DarP is a bacterial protein involved in ribosome maturation, and the target here came from Wenzhouxiangellaceae. The binder was a 65-residue minibinder. All structures and binding effects below were computational predictions, with no experimental measurements behind them.

Target sequence: MSRSRKYQNTVADTEHAEGRDSPSKTALKKQAHALQQLGLELSRLPSEFRRRAPMDDDLRDAIDQYLKMRAHEARRRQMQLIGKLLRAVDPAPLQAVVDAFAAGRALDAGRLHEAERWRDELIADDEAVTRWIARFPATNVQHFRTLVRNARREGAGIDISQRQPRSYRELFRIVRQMLEQDKAG

Starting binder: MSVKELLRELSKVGDVEVIKSGDNYYVFVRLRDNNAPYVLIIRDESDEPLVVKSAGSKLIVFTAR

Predicted starting complex, target first:
């Protein structure tokens, strides 16, 4: 649902301020919010990534101080300072680091969850094997069925996350590899 | 092209740093000609590298398998 005539009224809804909040004024407010969000995301990067982000000394010091602060009000004021510092530099290289880290995490989480789901279904259900072969016709069927059978025989619980049996880990590796070829390519 | 070969080619045109984290290699490149920064994501070791993320105004795309 798009804008309605009701949100144009000035009571609680600042329609006159809306007319005075021209696209350029609204764009400046969005930019300021985006820069504070960038500052927050920079502070949340692992230290290896943060070190490689091309920050000047003032910005790096401000983020380092932010990370040491505990009080909510002090952290809020420090993030405002970080946002001010970010207005004085080109943010694109910093945004690139943040975006790359977020994209890598999303790729890892999505593929990991899908691979885990397939692995668990393949171990639990013969119809999942049939669905897999239908979905991925390049599968070496005889090898795959043997691997699934071995994984089932190992009797591993599907919740074992560490020190998993060899066939269980190999099935997971193959499933991930096949999913990557299908979705990336 | 292998990850090593890609890193070698990138080093010819820029300063390269690499972080391996999770299933990804994060490749930071700063082009020497214009100091433009790029960050690339290369998935974990398989027969071929996969998935690239651009930085700034350019997108560097690697061939999917």

The site was mostly helical, taking in the target's Phe49 and Arg52 and the stretch from Pro93 to Asp108. Below, substitutions belong to the binder, and the residues it contacts belong to the target.

## Variant 1

R43Q removed a positive charge from the binder's third strand. The starting design had no reliable pose, so Arg43 had no assignable partners. The substitution was predicted to be harmless but no help. The pose remained uncertain, and the start stayed the working design.

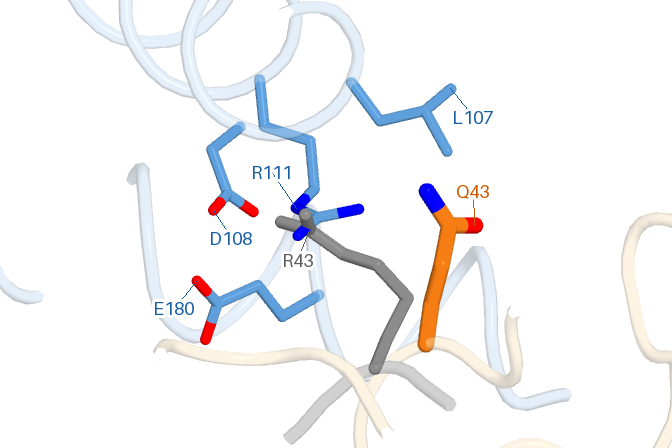
R43Q near target Leu107, Asp108 and Arg111, with the old side chain gray, the new one orange and target residues blue. Throughout, dashed lines are the polar contacts of just the one model drawn; a bond that most other predictions lack is treated as absent in the text.

## Variant 2

S21Y enlarged a first-strand serine, also without known partners. Predicted affinity was higher, and this became the working design. Tyr21 lay against target Pro46, Glu48, Phe49 and Phe101. Its ring probably anchored the binder by covering a hydrophobic patch that serine could not.

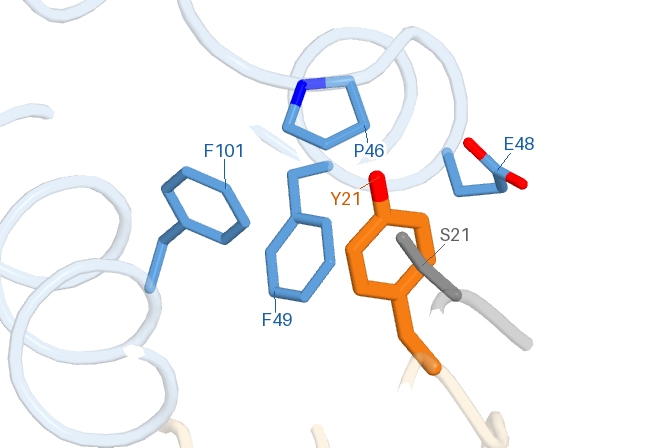
S21Y with target Pro46, Glu48, Phe49 and Phe101.

## Variant 3

Y26D, F28V and I41V came together. On the second strand, Tyr26 had touched target Phe49 and Gly104, and Phe28 had touched Phe49 and Arg52. On the third, Ile41 had covered Ala100 and Ala103. The set was predicted to be very harmful. No dependable pose remained, plausibly because two rings had been taken off Phe49.

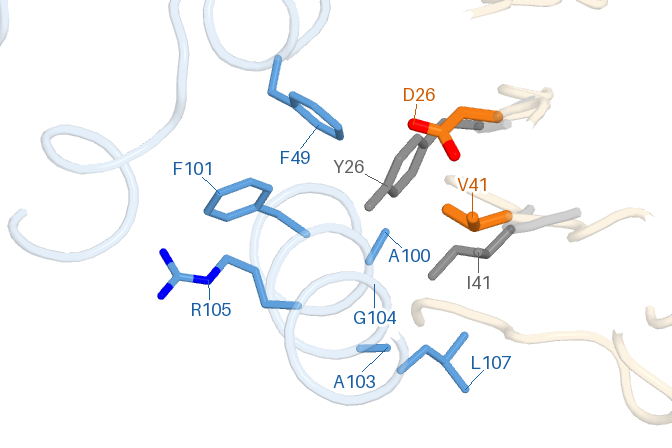
Y26D and I41V laid onto the earlier pose, with target Phe49, Ala100 and Gly104.

## Variant 4

This variant combined N24S, Y26V, I41V and R43K. Asn24 had hydrogen-bonded to target Asp108 and the Gly104 backbone, Arg43 had lain against Arg111, and Tyr26 and Ile41 sat as before. Predicted affinity was far lower, and the binder had no clear placement. Shorter side chains may have lost both hydrogen bonds and packing.

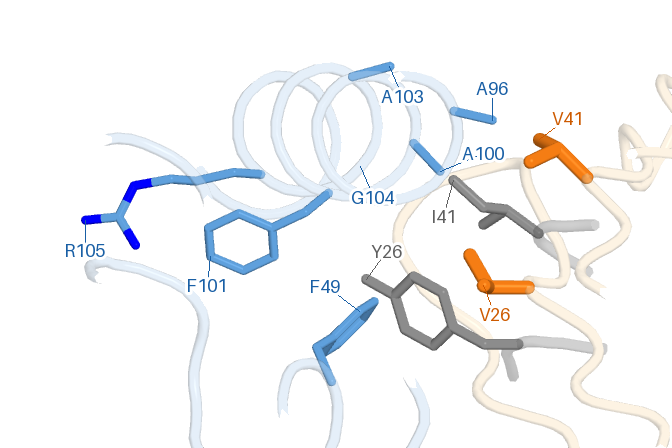
Y26V and I41V with target Phe49, Ala100 and Gly104.

## Variant 5

Next came E17D, I19L, P37F and P49A. In the first strand, Glu17 had formed a salt bridge with target Arg52, and Ile19 had touched Phe49 and Arg52. Third-strand Pro37 had met Pro54, while binder Pro49 had no steady partner. The set was predicted to strengthen binding and was carried forward.

Asp17 kept the bridge, Leu19 added target Glu48, and Phe37 spanned Pro54, Pro93 and Val97. Binder Val39 gained Ala96, while binder Ala36 lost Pro93. Broader hydrophobic coverage likely helped, though no substitution was tested alone.

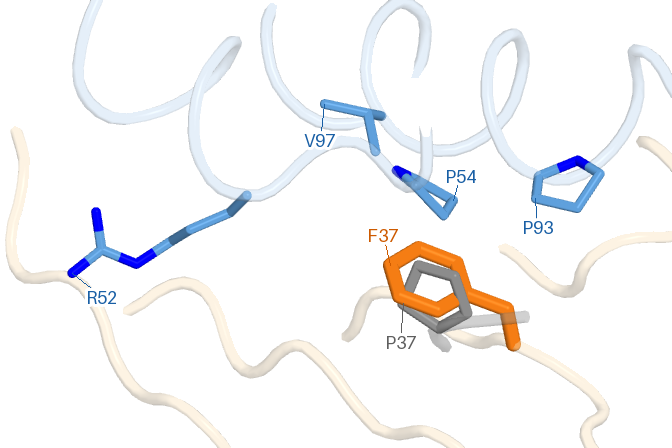
P37F with target Pro54, Pro93 and Val97.

## Variant 6

F28D, R43I, K53G and A55W were tried together. Phe28 had covered target Phe49, Arg52 and Val97, and Arg43 had paired with Asp108. On the fourth strand, Lys53 had paired with Asp99, and Ala55 had grazed Ala92 and Pro93. Binding was predicted to weaken greatly, and no convincing pose emerged. Putting a charge on a greasy patch while removing two salt bridges could explain it.

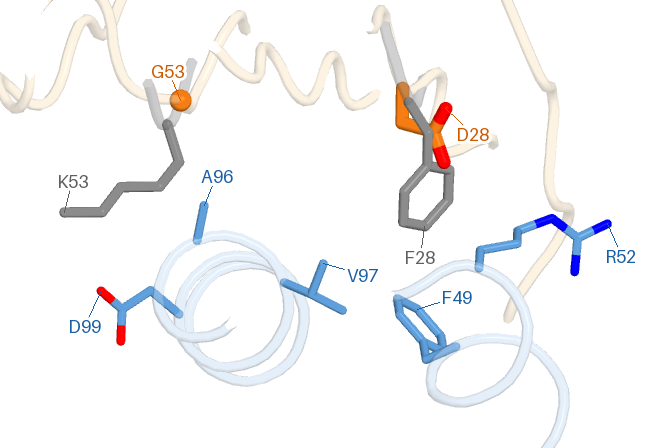
F28D and K53G laid onto the earlier pose, with target Phe49, Val97 and Asp99.

## Variant 7

G22Y, N24Y and F28W each added bulk. Loop residue Gly22 had brushed target Asp108, beside Asn24's hydrogen bonds, and Phe28 sat as before. These were predicted to be very harmful. The pose became uncertain, perhaps through crowding or the loss of a flexible turn glycine.

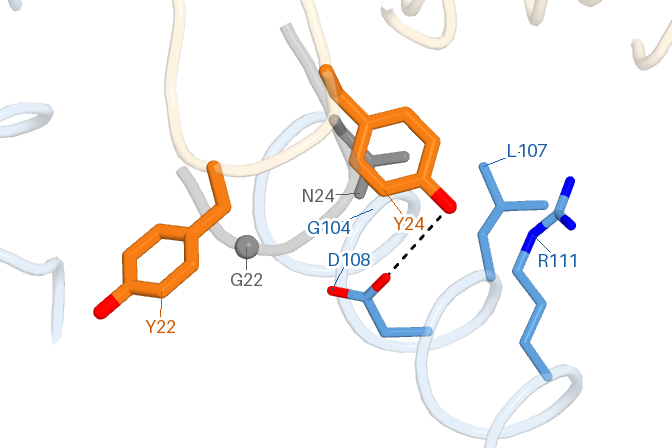
N24Y and G22Y with target Gly104, Asp108 and Arg111.

## Variant 8

D17L, F28L, E45Q and K53R altered the Phe28 ring and three salt bridges: Asp17 to target Arg52, Glu45 to Arg111 and Lys53 to Asp99. Predicted affinity fell sharply. The binder shifted, all three bridges disappeared, and Leu28 met Ala96, Val97 and Ala100. Loosening the hold on Phe49 and Arg52 probably contributed.

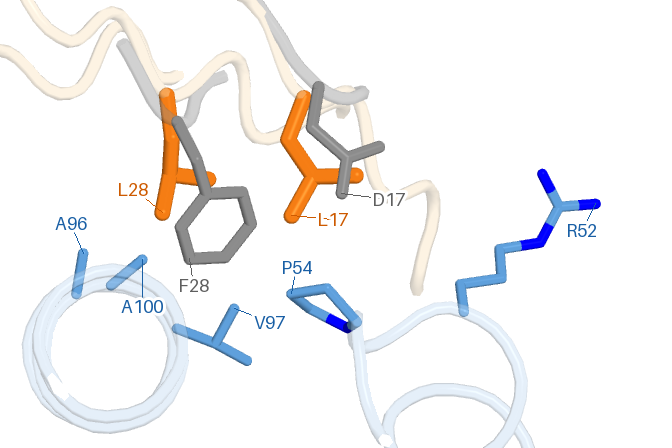
F28L and D17L with target Arg52, Val97 and Ala100, the old binder laid onto the new pose.

## Variant 9

E48L replaced a fourth-strand glutamate that had paired with target Arg111 and Lys183. It was predicted to be harmless, and the working design stayed. Leu48 had no lasting contact, while binder Asn24 and Arg43 picked up Arg111. These bridges were apparently dispensable.

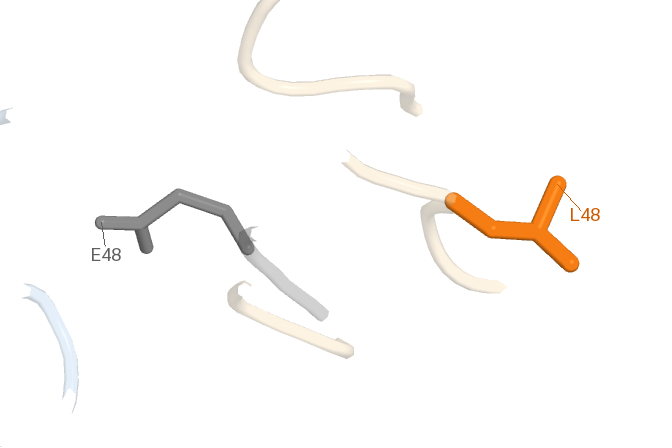
E48L, the old binder laid onto the new pose, with no target residue close enough to draw.

## Variant 10

N24I, Y26I and A55V introduced branched aliphatic side chains. Asn24 had held target Gly104 and Asp108, Tyr26 had covered Phe49, Ala100 and Gly104, and Ala55 had made only glancing contact. The trio was predicted to weaken binding greatly. In a shifted pose, Ile24 touched Gly104 without hydrogen bonds, Ile26 kept only Phe49, and Val55 had no partner. Isoleucine seemingly replaced neither amide nor ring.

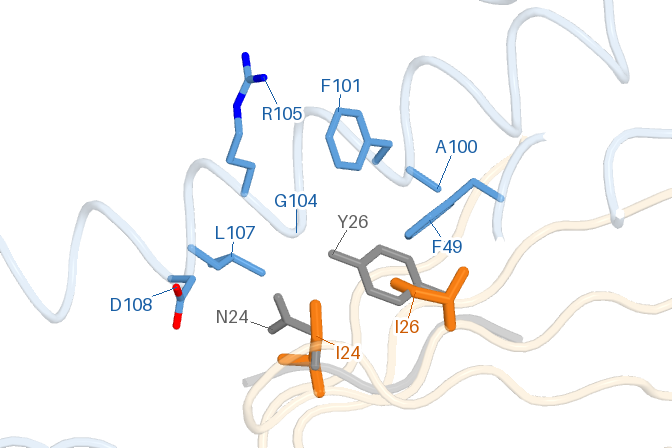
Y26I and N24I with target Phe49, Gly104 and Asp108.

## Variant 11

F28Y added a hydroxyl to the ring lying on target Phe49, Arg52 and Val97. Predicted affinity was lower. Tyr28 hydrogen-bonded to the Phe49 backbone but no longer packed against that residue. The new bond probably did not repay the cost of burying a polar group and disturbing the fit.

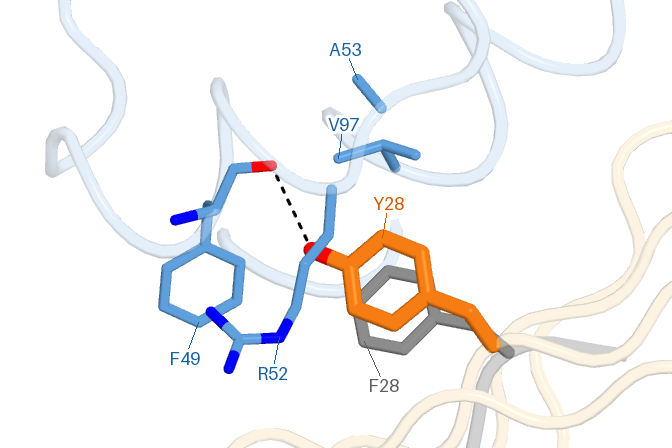
F28Y with target Phe49, Arg52 and Val97.

## Variant 12

Y26M, F28Y and R30W changed both second-strand rings on target Phe49, plus an arginine that had skimmed Pro54. The combination was predicted to be very harmful. Met26 touched Phe49, Val97, Ala100 and Phe101, Trp30 rested on Pro54, and Tyr28 behaved as before. Despite added contacts, binder Tyr21 lost Pro46 and Asn24 lost its Gly104 bond, suggesting a disturbed fit.

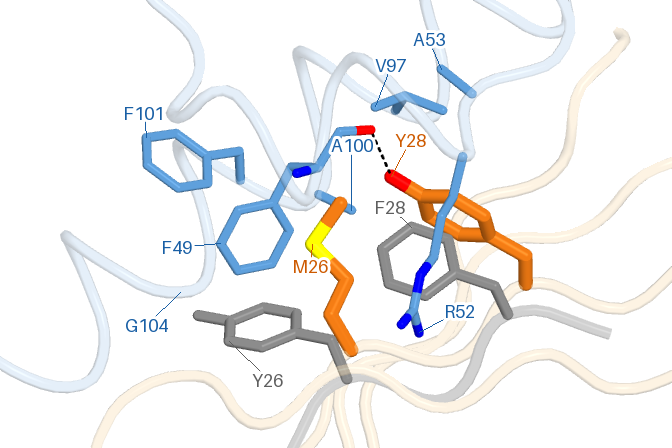
Y26M and F28Y with target Phe49, Val97 and Phe101.

## Variant 13

Y21M, F28D and A55L followed. Tyr21 had covered target Pro46, Phe49 and Phe101, while Phe28 and Ala55 sat as before. Predicted affinity was much lower. Met21 missed Phe101, Leu55 only grazed Ala92, and Asp28 formed a salt bridge with Arg52. That bridge was likely poor compensation for lost aromatic packing.

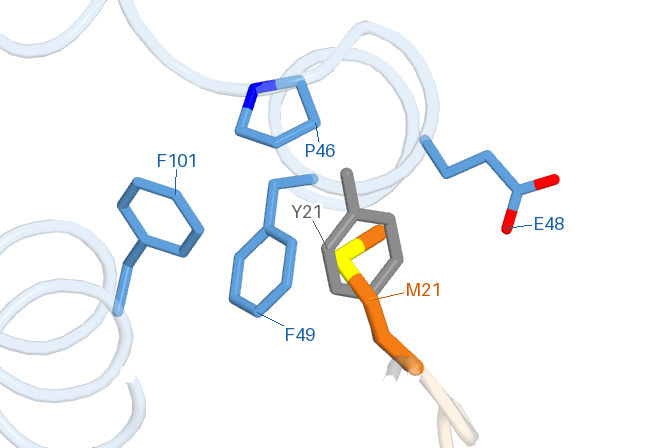
Y21M with target Pro46, Phe49 and Phe101, the old binder laid onto the new pose.

## Variant 14

This variant carried V18I, L19N and I41F. Val18 had brushed target Arg52, Leu19 had touched Glu48, Phe49 and Arg52, and Ile41 had covered Ala100 and Ala103. Binding was predicted to weaken severely, with no trustworthy pose. Asn19 may have been too polar, or Phe41 too large.

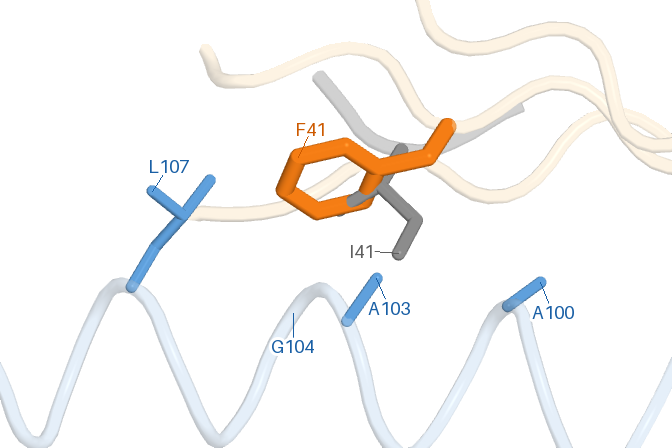
I41F with target Ala100, Ala103 and Leu107.

## Variant 15

D17E, L19V, F37L and E45T were combined. Asp17 and Leu19 had flanked target Arg52, Phe37 had spanned Pro54, Pro93 and Val97, and Glu45 had paired with Arg111. The set was predicted to be harmful. Glu17 kept its bridge and Val19 its partners, but Thr45 lost Arg111, Leu37 kept only Pro93, and binder Val39 lost Ala96. Reduced hydrophobic coverage was a likely cause.

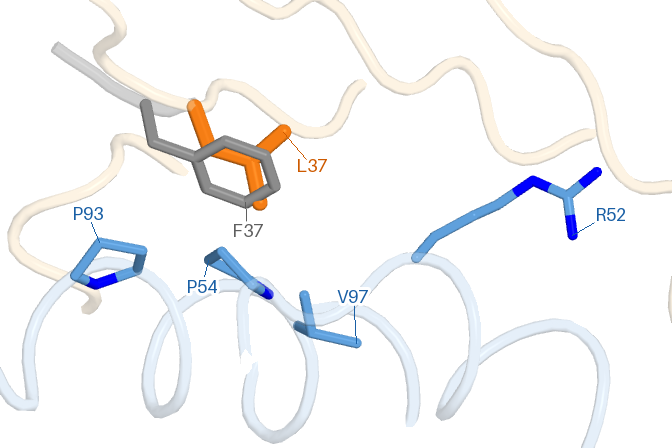
F37L with target Pro54, Pro93 and Val97.

## Variant 16

I41V, E45V and A55Y came next. Ile41 had touched target Ala100 and Ala103, Glu45 had sat between Arg111 and the like-charged Glu180, and Ala55 had grazed Ala92 and Pro93. Together they were predicted to be helpful, giving a new working design.

The binder shifted, placing Val41 on Ala100, Val45 on Lys183 and Tyr55 on Ala92. Added packing or reduced repulsion may have helped. The result also suggested that I41V was not the main problem in variants 3 and 4.

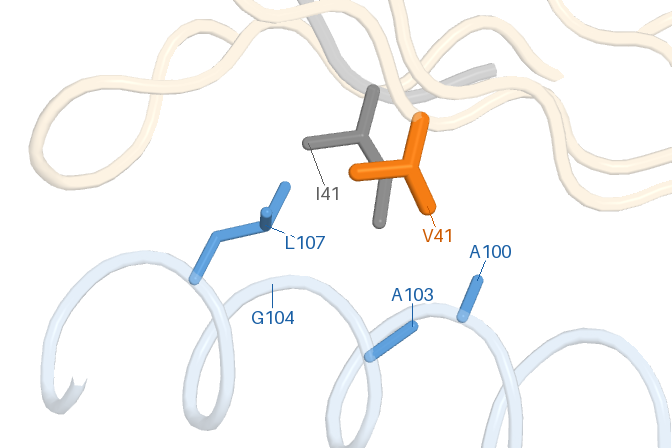
I41V with target Ala100, Ala103 and Leu107.

## Variant 17

L50R charged a fourth-strand position that had rested on target Leu107. Predicted affinity was essentially unchanged, and it was not kept. In a shifted pose, Arg50 skimmed Lys183 and Ala184, while binder Val52 took over Leu107, perhaps offsetting the loss.

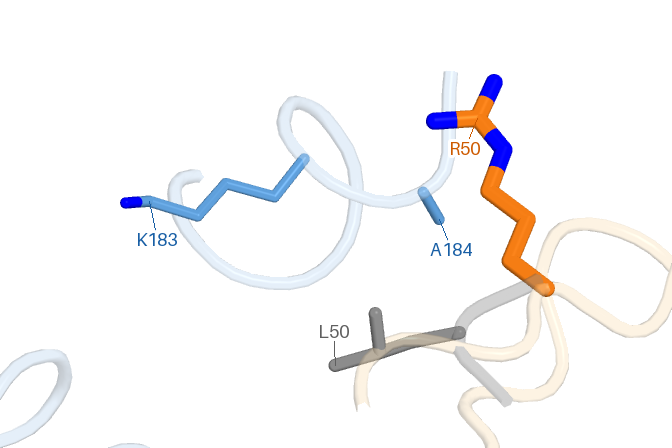
L50R with target Lys183 and Ala184, the old binder laid onto the new pose.

## Variant 18

K20E, Y26F and S46N were tried together. Lys20 had no steady partner, Tyr26 had covered target Phe49, Ala100 and Gly104, and loop residue Ser46 had brushed Lys183. They were predicted to strengthen binding and were kept.

Phe26 retained those partners, while Glu20 and Asn46 had none. As the pose shifted, binder Asp23 gained a backbone hydrogen bond with Asp108, and Val52 replaced Arg43 on Leu107. The contacts did not reveal which substitution mattered.

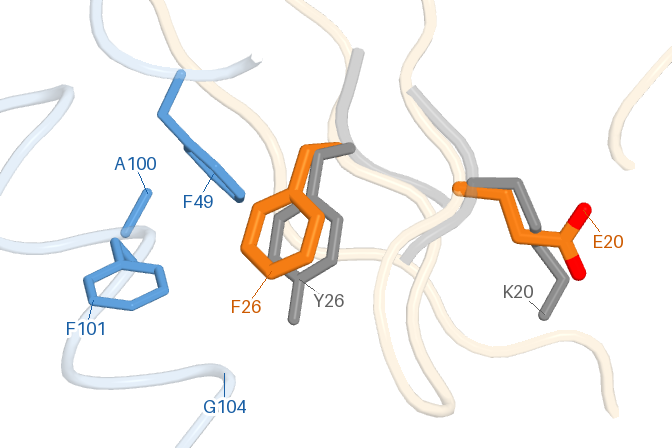
Y26F and K20E, with target Phe49, Ala100 and Gly104, the old binder laid onto the new pose.

## What the predictions favored

Variant 18 was the best overall, with a confidently modelled interface and far higher predicted affinity than the start.

Final binder: MSVKELLRELSKVGDVDVLEYGDNYFVFVRLRDNNAFYVLVIRDVNDEALVVKSYGSKLIVFTAR

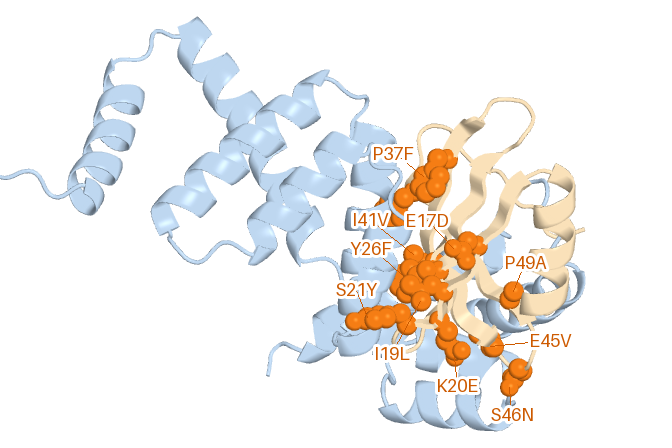
The final complex, with the target pale blue, the binder pale orange and changed side chains as orange spheres.

The predictions favored a hydrophobic sheet face around target Phe49, made of binder Leu19, Tyr21, Phe26 and Phe28. Tyr21 was the only individually demonstrated gain, and position 28 disfavored even an added hydroxyl. Binder Phe37 and Tyr55 extended the aromatic coverage, while the smaller Val39 and Val41 lay against target Ala100.

Polar contacts bordered this face: an acid at binder position 17 for target Arg52, Asn24 for Gly104 and Asp108, and Arg43 for Asp108 and Glu116. Salt bridges from binder positions 45 and 48 appeared expendable. The predictions argued against combinations that removed the rings at 21, 26, 28 or 37, replaced Asn24, or put polar side chains into the hydrophobic patch, even when these gained a hydrogen bond or salt bridge.